# Side-chain variants of a minibinder against a CBM-cenC domain-containing protein

The target is a CBM-cenC domain-containing protein from Planctomycetaceae.

Target sequence: MLILLSLVLCAATSQAPQVVNADFETVDARSATPSGWLFTSLPGQSQLVSYQSLLEPEANGSRVLAIRIAADHPQQQVAYNAHQDLQGFEAGKTYRVSARVRTRSLQSLPMVVVQCLDQSTQKPLGFARSEQRELKQDLAEWETIQTVIQVPEGTATLRLRIGIPAEGNAGGTALIDDVQVAEVP

Starting binder sequence: MKKKKERILDVDLQGIDFESVEEIKKLPKKVAEKAKKLGKIKNTKAVIFVDPEEKSFWLFQRIYFED

Folding the sequences together gives this model.
Amino acid sequence: MLILLSLVLCAATSQAPQVVNADFETVDARSATPSGWLFTSLPGQSQLVSYQSLLEPEANGSRVLAIRIAADHPQQQVAYNAHQDLQGFEAGKTYRVSARVRTRSLQSLPMVVVQCLDQSTQKPLGFARSEQRELKQDLAEWETIQTVIQVPEGTATLRLRIGIPAEGNAGGTALIDDVQVAEVP
Amino acid sequence: MKKKKERILDVDLQGIDFESVEEIKKLPKKVAEKAKKLGKIKNTKAVIFVDPEEKSFWLFQRIYFED
Repeated sequence: MLILLSLVLCAATSQAPQVVNADFETVDARSATPSGWLFTSLPGQSQLVSYQSLLEPEANGSRVLAIRIAADHPQQQVAYNAHQDLQGFEAGKTYRVSARVRTRSLQSLPMVVVQCLDQSTQKPLGFARSEQRELKQDLAEWETIQTVIQVPEGTATLRLRIGIPAEGNAGGTALIDDVQVAEVP
Repeated sequence: MKKKKERILDVDLQGIDFESVEEIKKLPKKVAEKAKKLGKIKNTKAVIFVDPEEKSFWLFQRIYFED
């Protein structure tokens, strides 16, 4: 039986790319992590970082992504992140990418990064990142992190990453919610 | 403003196809050595995102110079 897949192109070509599971409410039953996201770790050292869909106690019934650095994490200048490839972007357009963050025992503001990769996904054409900032105390309230990127011609993959560095952050936690992409006029 | 603004340099690099994570970890020092041309370095802060499966990295480094 031949199934004809009709691709319905959305007429809203000026619409921002959609973020899958942007509010982290959907959980993959197998992994217990937010569906639609991929997560990094170092080879042979996956126990040094954890990714969890967490019910936020102060937002009854609302889930967030929690990224935790192991309390015994050795000193390493690496960062861990959740990522996905965005669909529905247009080359030449400019987008603001943002997320809300809170922190617990973390000395570094979480960062959002956007990569533009060519057709092979091995050639970087551009990127943008949010502010790199040291934290002197926990972010007890949600704070927006954001960046702006104009998508270069030739971009075939627009990759969103949100993460935290490990160095100096052993035992620290980032809470991440409400990932958004909006077109900037 | 009552105090002098710090002189800083932000260096953002990305790349692909490296042999090991250990090689990528050397980038902040290499970048700082090059930045000495611009002044005496007070401090530097670096964050490296590494994706071993795609052999890709992103270095975000802020370099603070002496007055």

None of these binders has been made or assayed, so every structure and binding effect is a prediction.

## Ile16Asn, Lys25Phe and Val50Ile

Predicted affinity after Ile16Asn, Lys25Phe and Val50Ile improves on the start. In the binder's helix, Lys25 hydrogen-bonds to target Gln76 and rests on Val78. Phe25 trades that bond for packing against target Leu42, Gln76 and Val78, a partly nonpolar patch that plausibly suits a ring.

Asn16, in the binder's first strand, gives up packing on target Gln122, while Ile50, in the second, only grazes the surface. Binder Ile48 gains a backbone hydrogen bond to target Gln77. No mutation can be credited alone, and all three carry forward as the reference, the best design so far.

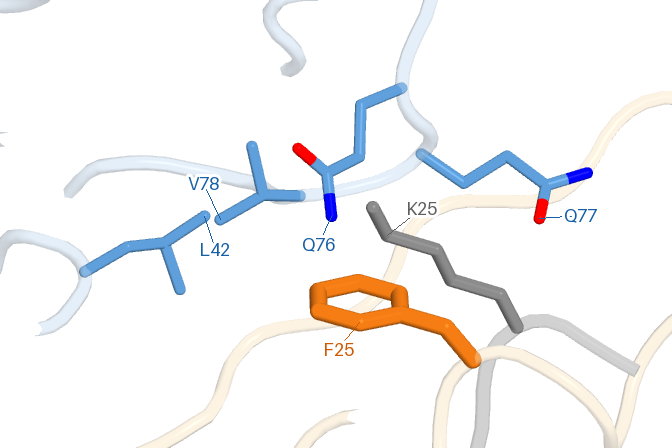
Lys25Phe, with the old side chain in gray, the new one in orange, and target Leu42, Gln76, Gln77 and Val78 in blue. The close-ups each come from a single predicted structure, whose polar contacts are dashed; only those that persist from model to model count as bonds in the text.

## Asp12Glu, Phe25Leu and Ile48Leu

The variant with Asp12Glu, Phe25Leu and Ile48Leu shows essentially no change in predicted affinity. Binder Glu12 keeps the salt bridge to target Arg129, and Leu25 still covers target Leu42 and Val78, though not Gln76. Binder Leu48 retains backbone bonding to target Ala79 but loses it to Gln77. Conserving charge and nonpolar character appears sufficient in this combination. The reference stays.

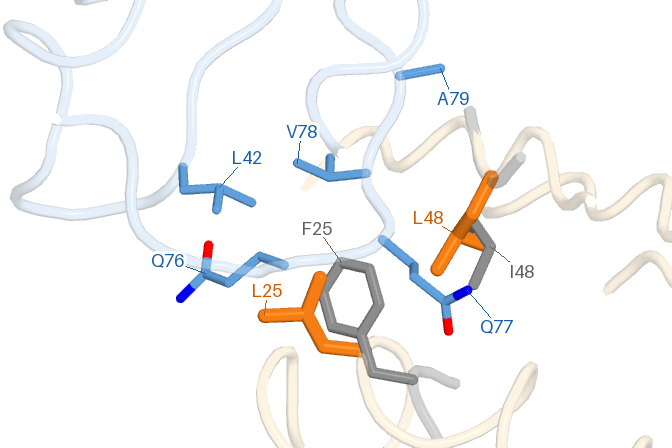
Phe25Leu and Ile48Leu beside target Leu42, Gln76, Gln77, Val78 and Ala79.

## Ala46Thr, Ser56Val and Phe60Met

With Ala46Thr, Ser56Val and Phe60Met on the binder, modelled affinity increases. In the third strand, Ser56 hardly reaches the target, whereas Val56 makes a nonpolar contact with target Leu117. Binder Thr46 and Met60 lie against target Gln77 and Arg129 respectively, like their predecessors.

Binder Asp51 also gains a salt bridge to target Arg159, and binder Arg62 a hydrogen bond to the backbone of target Gln132. Any of these may contribute. This variant becomes the reference.

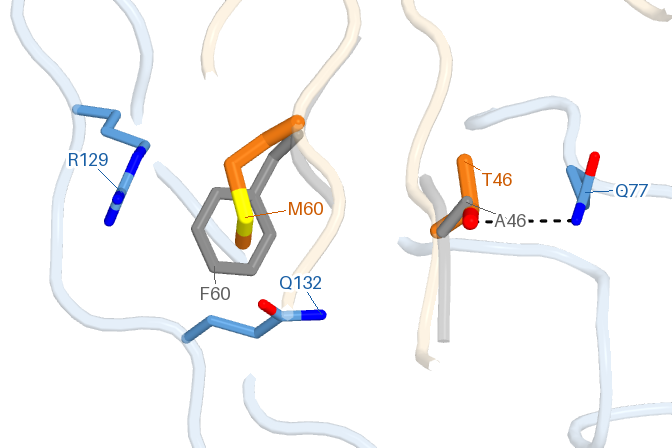
Phe60Met and Ala46Thr with target Gln77, Arg129 and Gln132.

## Gln14Ala, Thr46Tyr and Glu54Gln

For Gln14Ala, Thr46Tyr and Glu54Gln, the predicted result is a large loss of binding relative to the reference. No reliable bound arrangement emerges, so only the old contacts offer clues. Alanine cannot reproduce binder Gln14's hydrogen bond to target Gln115, and Gln54 lacks the charge that pairs with target Arg159. Tyrosine may also crowd target Gln77. None is kept.

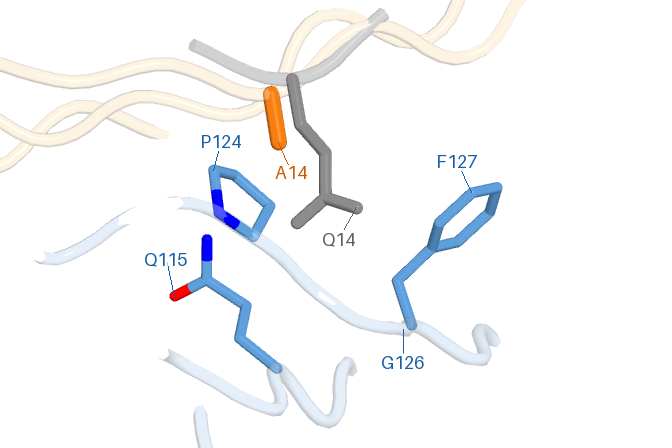
Gln14Ala with target Gln115, Pro124, Gly126 and Phe127.

## Asn16Tyr, Phe49Thr and Glu54Tyr

Computed binding for Asn16Tyr, Phe49Thr and Glu54Tyr is much weaker, and the binder's placement is uncertain. In the reference, Asn16 hydrogen-bonds to the target backbone at Thr121 and Gln122, while binder Phe49 sits against target Ala79, Asn81, Val113 and Arg161. Threonine probably underfills that site, and Tyr54 cannot preserve the salt bridge to target Arg159. The reference stands.

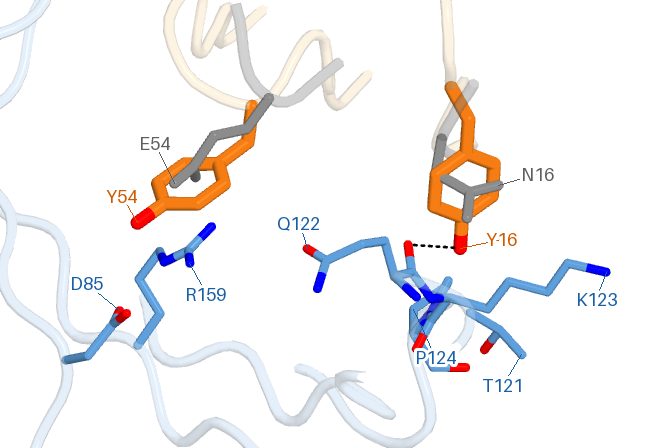
Asn16Tyr and Glu54Tyr near target Thr121, Gln122, Pro124 and Arg159.

## Arg62Gln

Under Arg62Gln, predicted affinity goes up. Arg62, in the binder's third strand, bonds to the backbone of target Gln132 but holds a positive charge close to target Arg129. Neutral glutamine merely brushes target Gln132, so relief of repulsion likely outweighs the lost bond.

Binder Val21 and Val47 gain packing on target Pro43 and Ala79 respectively, while binder Val56 leaves target Leu117. This variant is the new reference.

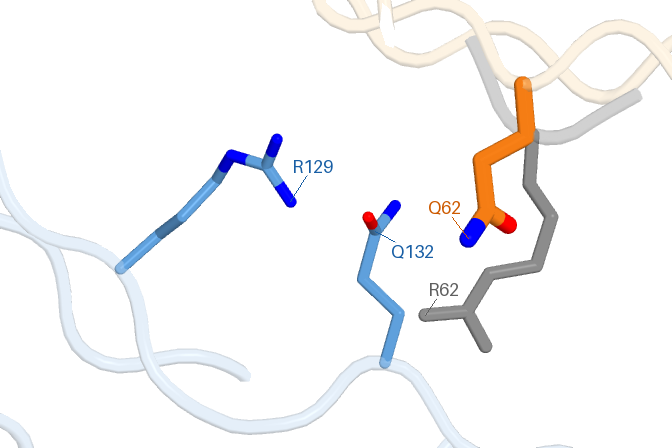
Arg62Gln beside target Arg129 and Gln132.

## Thr46Ala, Ile48Phe and Glu54Gln

Expected affinity after Thr46Ala, Ile48Phe and Glu54Gln is sharply reduced. Binder Phe48 preserves the backbone pairing with target Gln77 and Ala79, but Ala46 scarcely reaches target Gln77, and Gln54 in the binder's loop loses the salt bridge to target Arg159. Polar contacts from binder Asp12, Gln14 and Asn16 also vanish. Both variants containing Glu54Gln fare badly, which suggests that the charge matters without isolating it. The reference is retained.

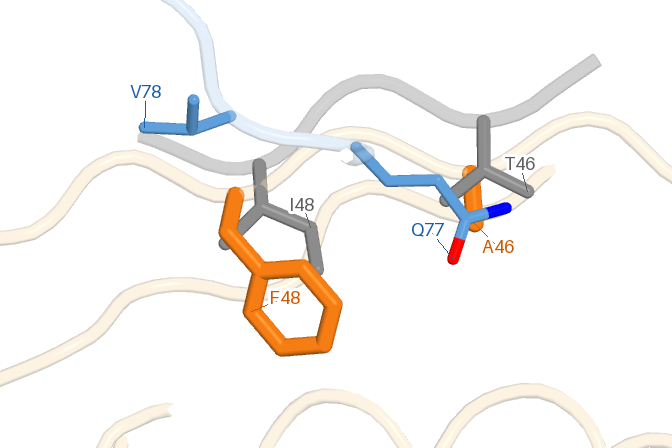
Ile48Phe and Thr46Ala with target Gln77 and Val78.

## Trp58Leu

Variant Trp58Leu, modelled against the target, shows about the same affinity. Trp58, in the binder's third strand, spans target Val113, Gln115, Phe127 and Arg129. Leucine keeps only the nonpolar partners, Val113 and Phe127. These may be the ones that count, or new packing by binder Asn16 and Val56 may compensate. The reference keeps tryptophan.

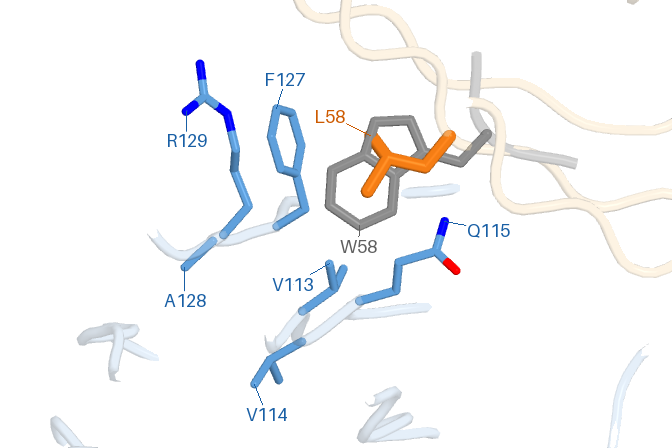
Trp58Leu with target Val113, Gln115, Phe127 and Arg129.

## Phe25His, Ile48Val and Asp51Leu

With Phe25His, Ile48Val and Asp51Leu, predicted affinity falls far below the reference, and no dependable complex is obtained. Binder Asp51 normally pairs with target Arg159 and Arg161, so leucine would leave a nonpolar group facing positive charges. Histidine may also suit target Leu42 and Val78 less well than phenylalanine, and Val48 offers target Gln77 less surface. All three are dropped.

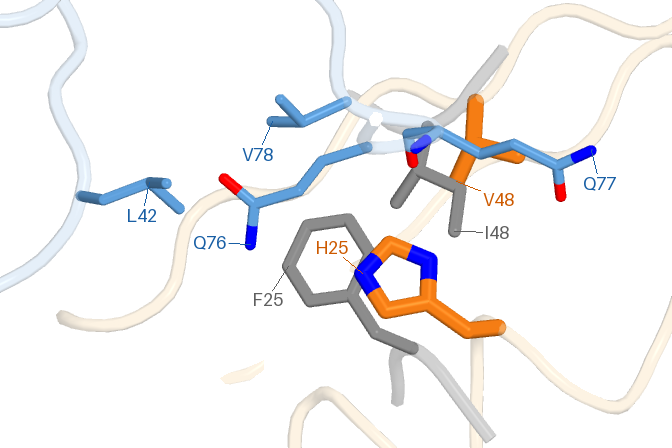
Phe25His and Ile48Val near target Leu42, Gln76, Gln77 and Val78.

## Asp12Glu

For Asp12Glu alone, the computed result is a loss of binding. The longer side chain still rests on target Phe127 but no longer forms the salt bridge to Arg129, and binder Gln14 loses its bond to target Gln115. Glutamate kept that bridge in the earlier combination, at no net cost, so its fit appears to depend on the surrounding sequence. Asp12 stays.

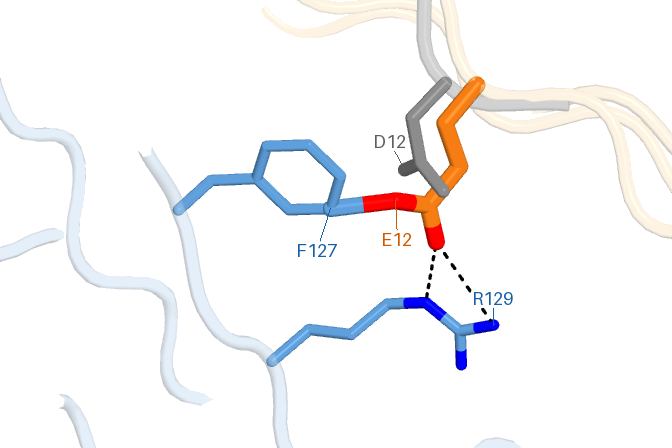
Asp12Glu beside target Phe127 and Arg129.

## Phe25Leu, Pro28Thr and Ile50Val

Computed binding for Phe25Leu, Pro28Thr and Ile50Val is far weaker. Binder Leu25 touches target Gln77 but gives up Leu42, Gln76 and Val78. Thr28 loses proline's contact with target Gln77, binder Val21 leaves target Pro43, and binder Val50 remains peripheral. Since Leu25 was tolerated earlier, the combination probably loosens the helix's hold on the target. The reference is unchanged.

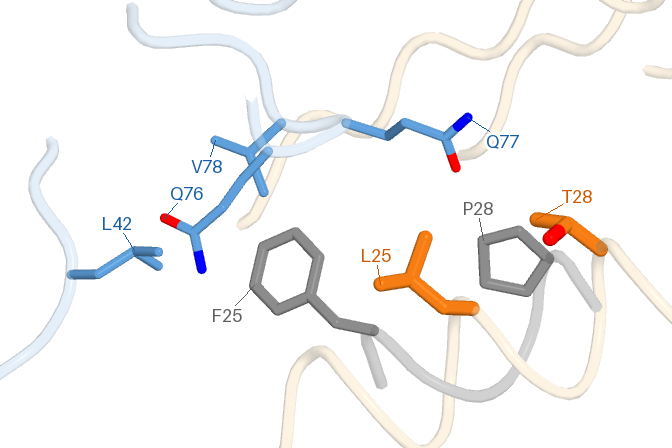
Phe25Leu and Pro28Thr with target Leu42, Gln76, Gln77 and Val78.

## Val11Ile, Gln14Met and Asn16His

Under Val11Ile, Gln14Met and Asn16His, predicted affinity drops steeply. Binder position 11 has no lasting target contact with either side chain. Met14 still packs against target Pro124 but lacks the amide that bonds to Gln115, and His16 loses the bond to the backbone of target Thr121. These missing first-strand hydrogen bonds are the likeliest cause. Nothing carries forward.

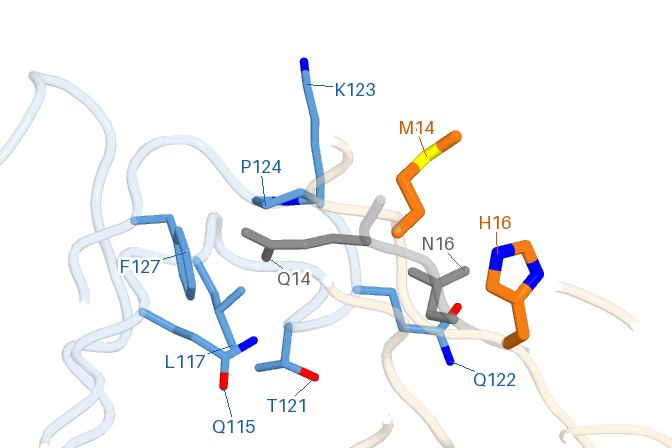
Gln14Met and Asn16His near target Gln115, Thr121, Gln122 and Pro124.

## Asn16Leu, Val47Ala and Phe57Thr

Modelled affinity after Asn16Leu, Val47Ala and Phe57Thr is greatly reduced, with no trustworthy binding geometry. Leucine's side chain cannot hydrogen-bond to target Thr121, and alanine would offer less than binder Val47 to target Ala79 and Pro165. Binder Phe57 only skims target Gln115, so interface contacts say little about its role. The reference remains.

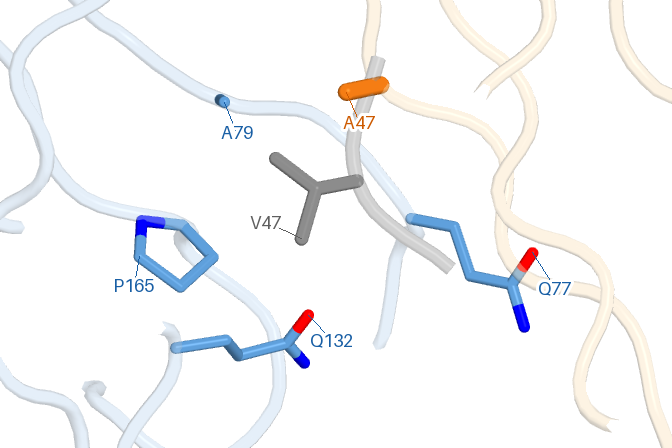
Val47Ala with target Gln77, Ala79, Gln132 and Pro165.

## Asp12Ile, Glu54Asn and Trp58Ala

The variant with Asp12Ile, Glu54Asn and Trp58Ala shows a loss in predicted affinity. Removing the acids ends their salt bridges to target Arg129 and Arg159, and binder Ala58 reaches only target Phe127. New contacts from binder Gln14, Asn16 and Val56 may explain why the loss is not larger. The variant is set aside.

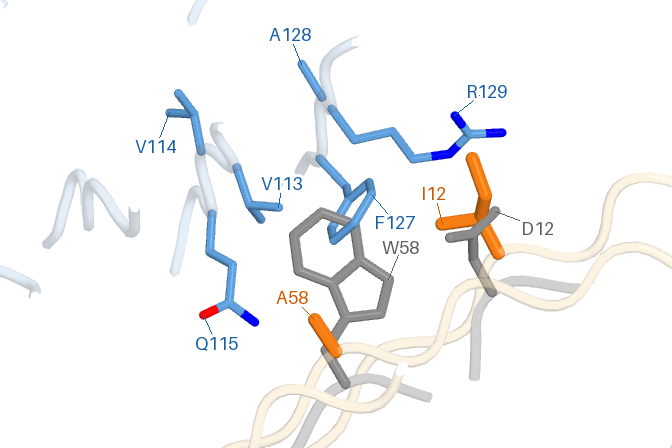
Trp58Ala and Asp12Ile with target Val113, Gln115, Phe127 and Arg129.

## Phe49Tyr

With Phe49Tyr on the binder, expected affinity decreases greatly. Phe49, in the second strand, lies among target Ala79, Asn81, Val113 and Arg161. Tyrosine adds only a hydroxyl, so the site may lack either room or a hydrogen-bond partner for it. The complex is too uncertain to tell which. Phenylalanine stays.

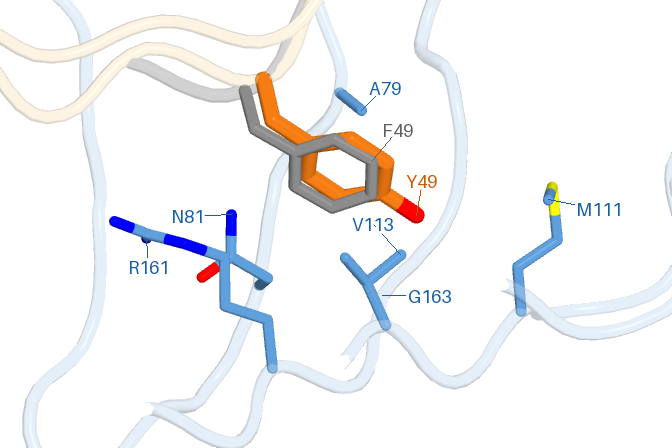
Phe49Tyr among target Ala79, Asn81, Met111, Val113, Arg161 and Gly163.

## Gln14Phe, Ile48Leu and Glu54Asp

For Gln14Phe, Ile48Leu and Glu54Asp, the prediction is a large loss of binding. Binder Phe14 lies against target Pro124 and Phe127 but forfeits the hydrogen bond to Gln115. Asp54 keeps the salt bridge to target Arg159. Leu48 loses backbone bonding to target Gln77, as it did in an earlier, tolerated variant. This points tentatively to position 14, although binder Val21, Phe25 and Val47 also lose packing. The reference holds.

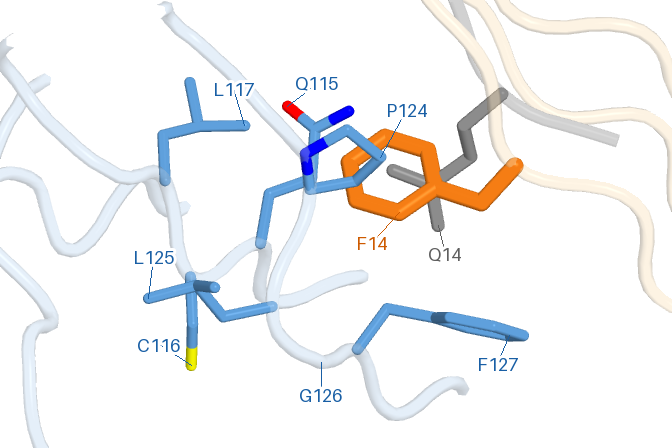
Gln14Phe near target Gln115, Leu117, Pro124 and Phe127.

## Lys45Leu

Computed binding for Lys45Leu is weaker. Lys45, in the binder's second strand, forms a salt bridge with target Glu134. Leucine still touches that glutamate but cannot complement its charge, which probably accounts for the loss, along with reduced packing by binder Val47 and Met60. Lysine is kept.

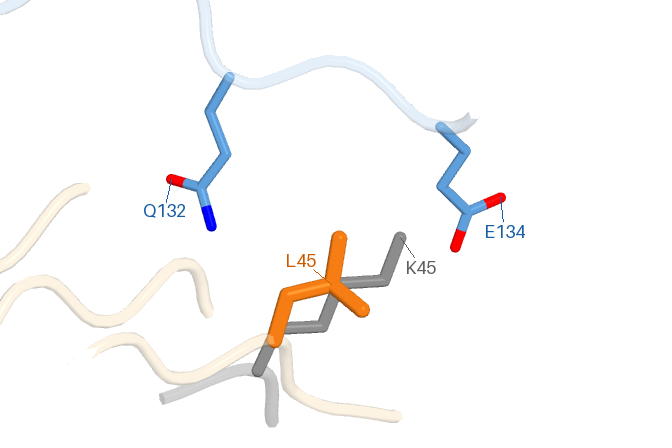
Lys45Leu beside target Gln132 and Glu134.

## The best-ranked design

The best design carries Ile16Asn, Lys25Phe, Ala46Thr, Val50Ile, Ser56Val, Phe60Met and Arg62Gln. It is predicted to bind far better than the start, and its interface is modelled with confidence.

Final binder sequence: MKKKKERILDVDLQGNDFESVEEIFKLPKKVAEKAKKLGKIKNTKTVIFIDPEEKVFWLMQQIYFED

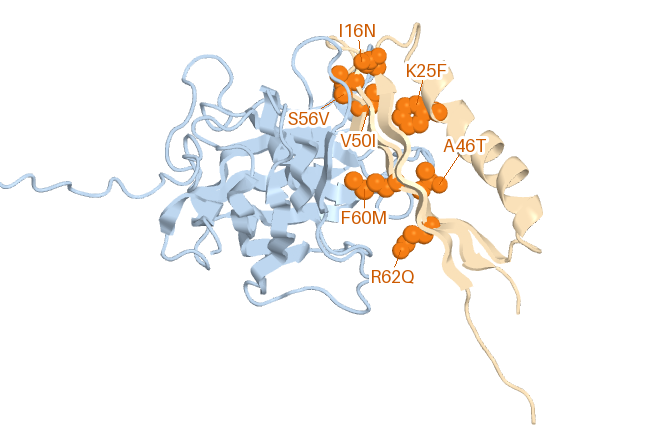
The final complex, with the target in pale blue, the binder in pale orange, and side chains that differ from the start as orange spheres.

## What this target wants from a binder

The predictions favor a second strand that pairs through the backbone of residue 48 with target Gln77 and Ala79, and presents Phe49 to the site around target Asn81 and Val113. They also favor nonpolar side chains at binder 25 and 28, facing target Leu42 and Gln76 to Val78, and at binder 47, facing target Pro165, though this evidence comes from combined mutations. At binder 58, tryptophan or leucine serves to cover target Val113 and Phe127.

Around this packing, the favored charges complement the target's: binder Asp12 for target Arg129, binder Lys45 for target Glu134 and, less directly supported, acids at binder 51 and 54 for the target's Arg159 and Arg161 patch. Amides at binder 14 and 16 appear to suit target Gln115 and the backbone of target Thr121.

The predictions disfavor tyrosine at binder 49, arginine at binder 62 next to target Arg129, and variants that exchange these salt bridges or first-strand hydrogen bonds for nonpolar contact alone.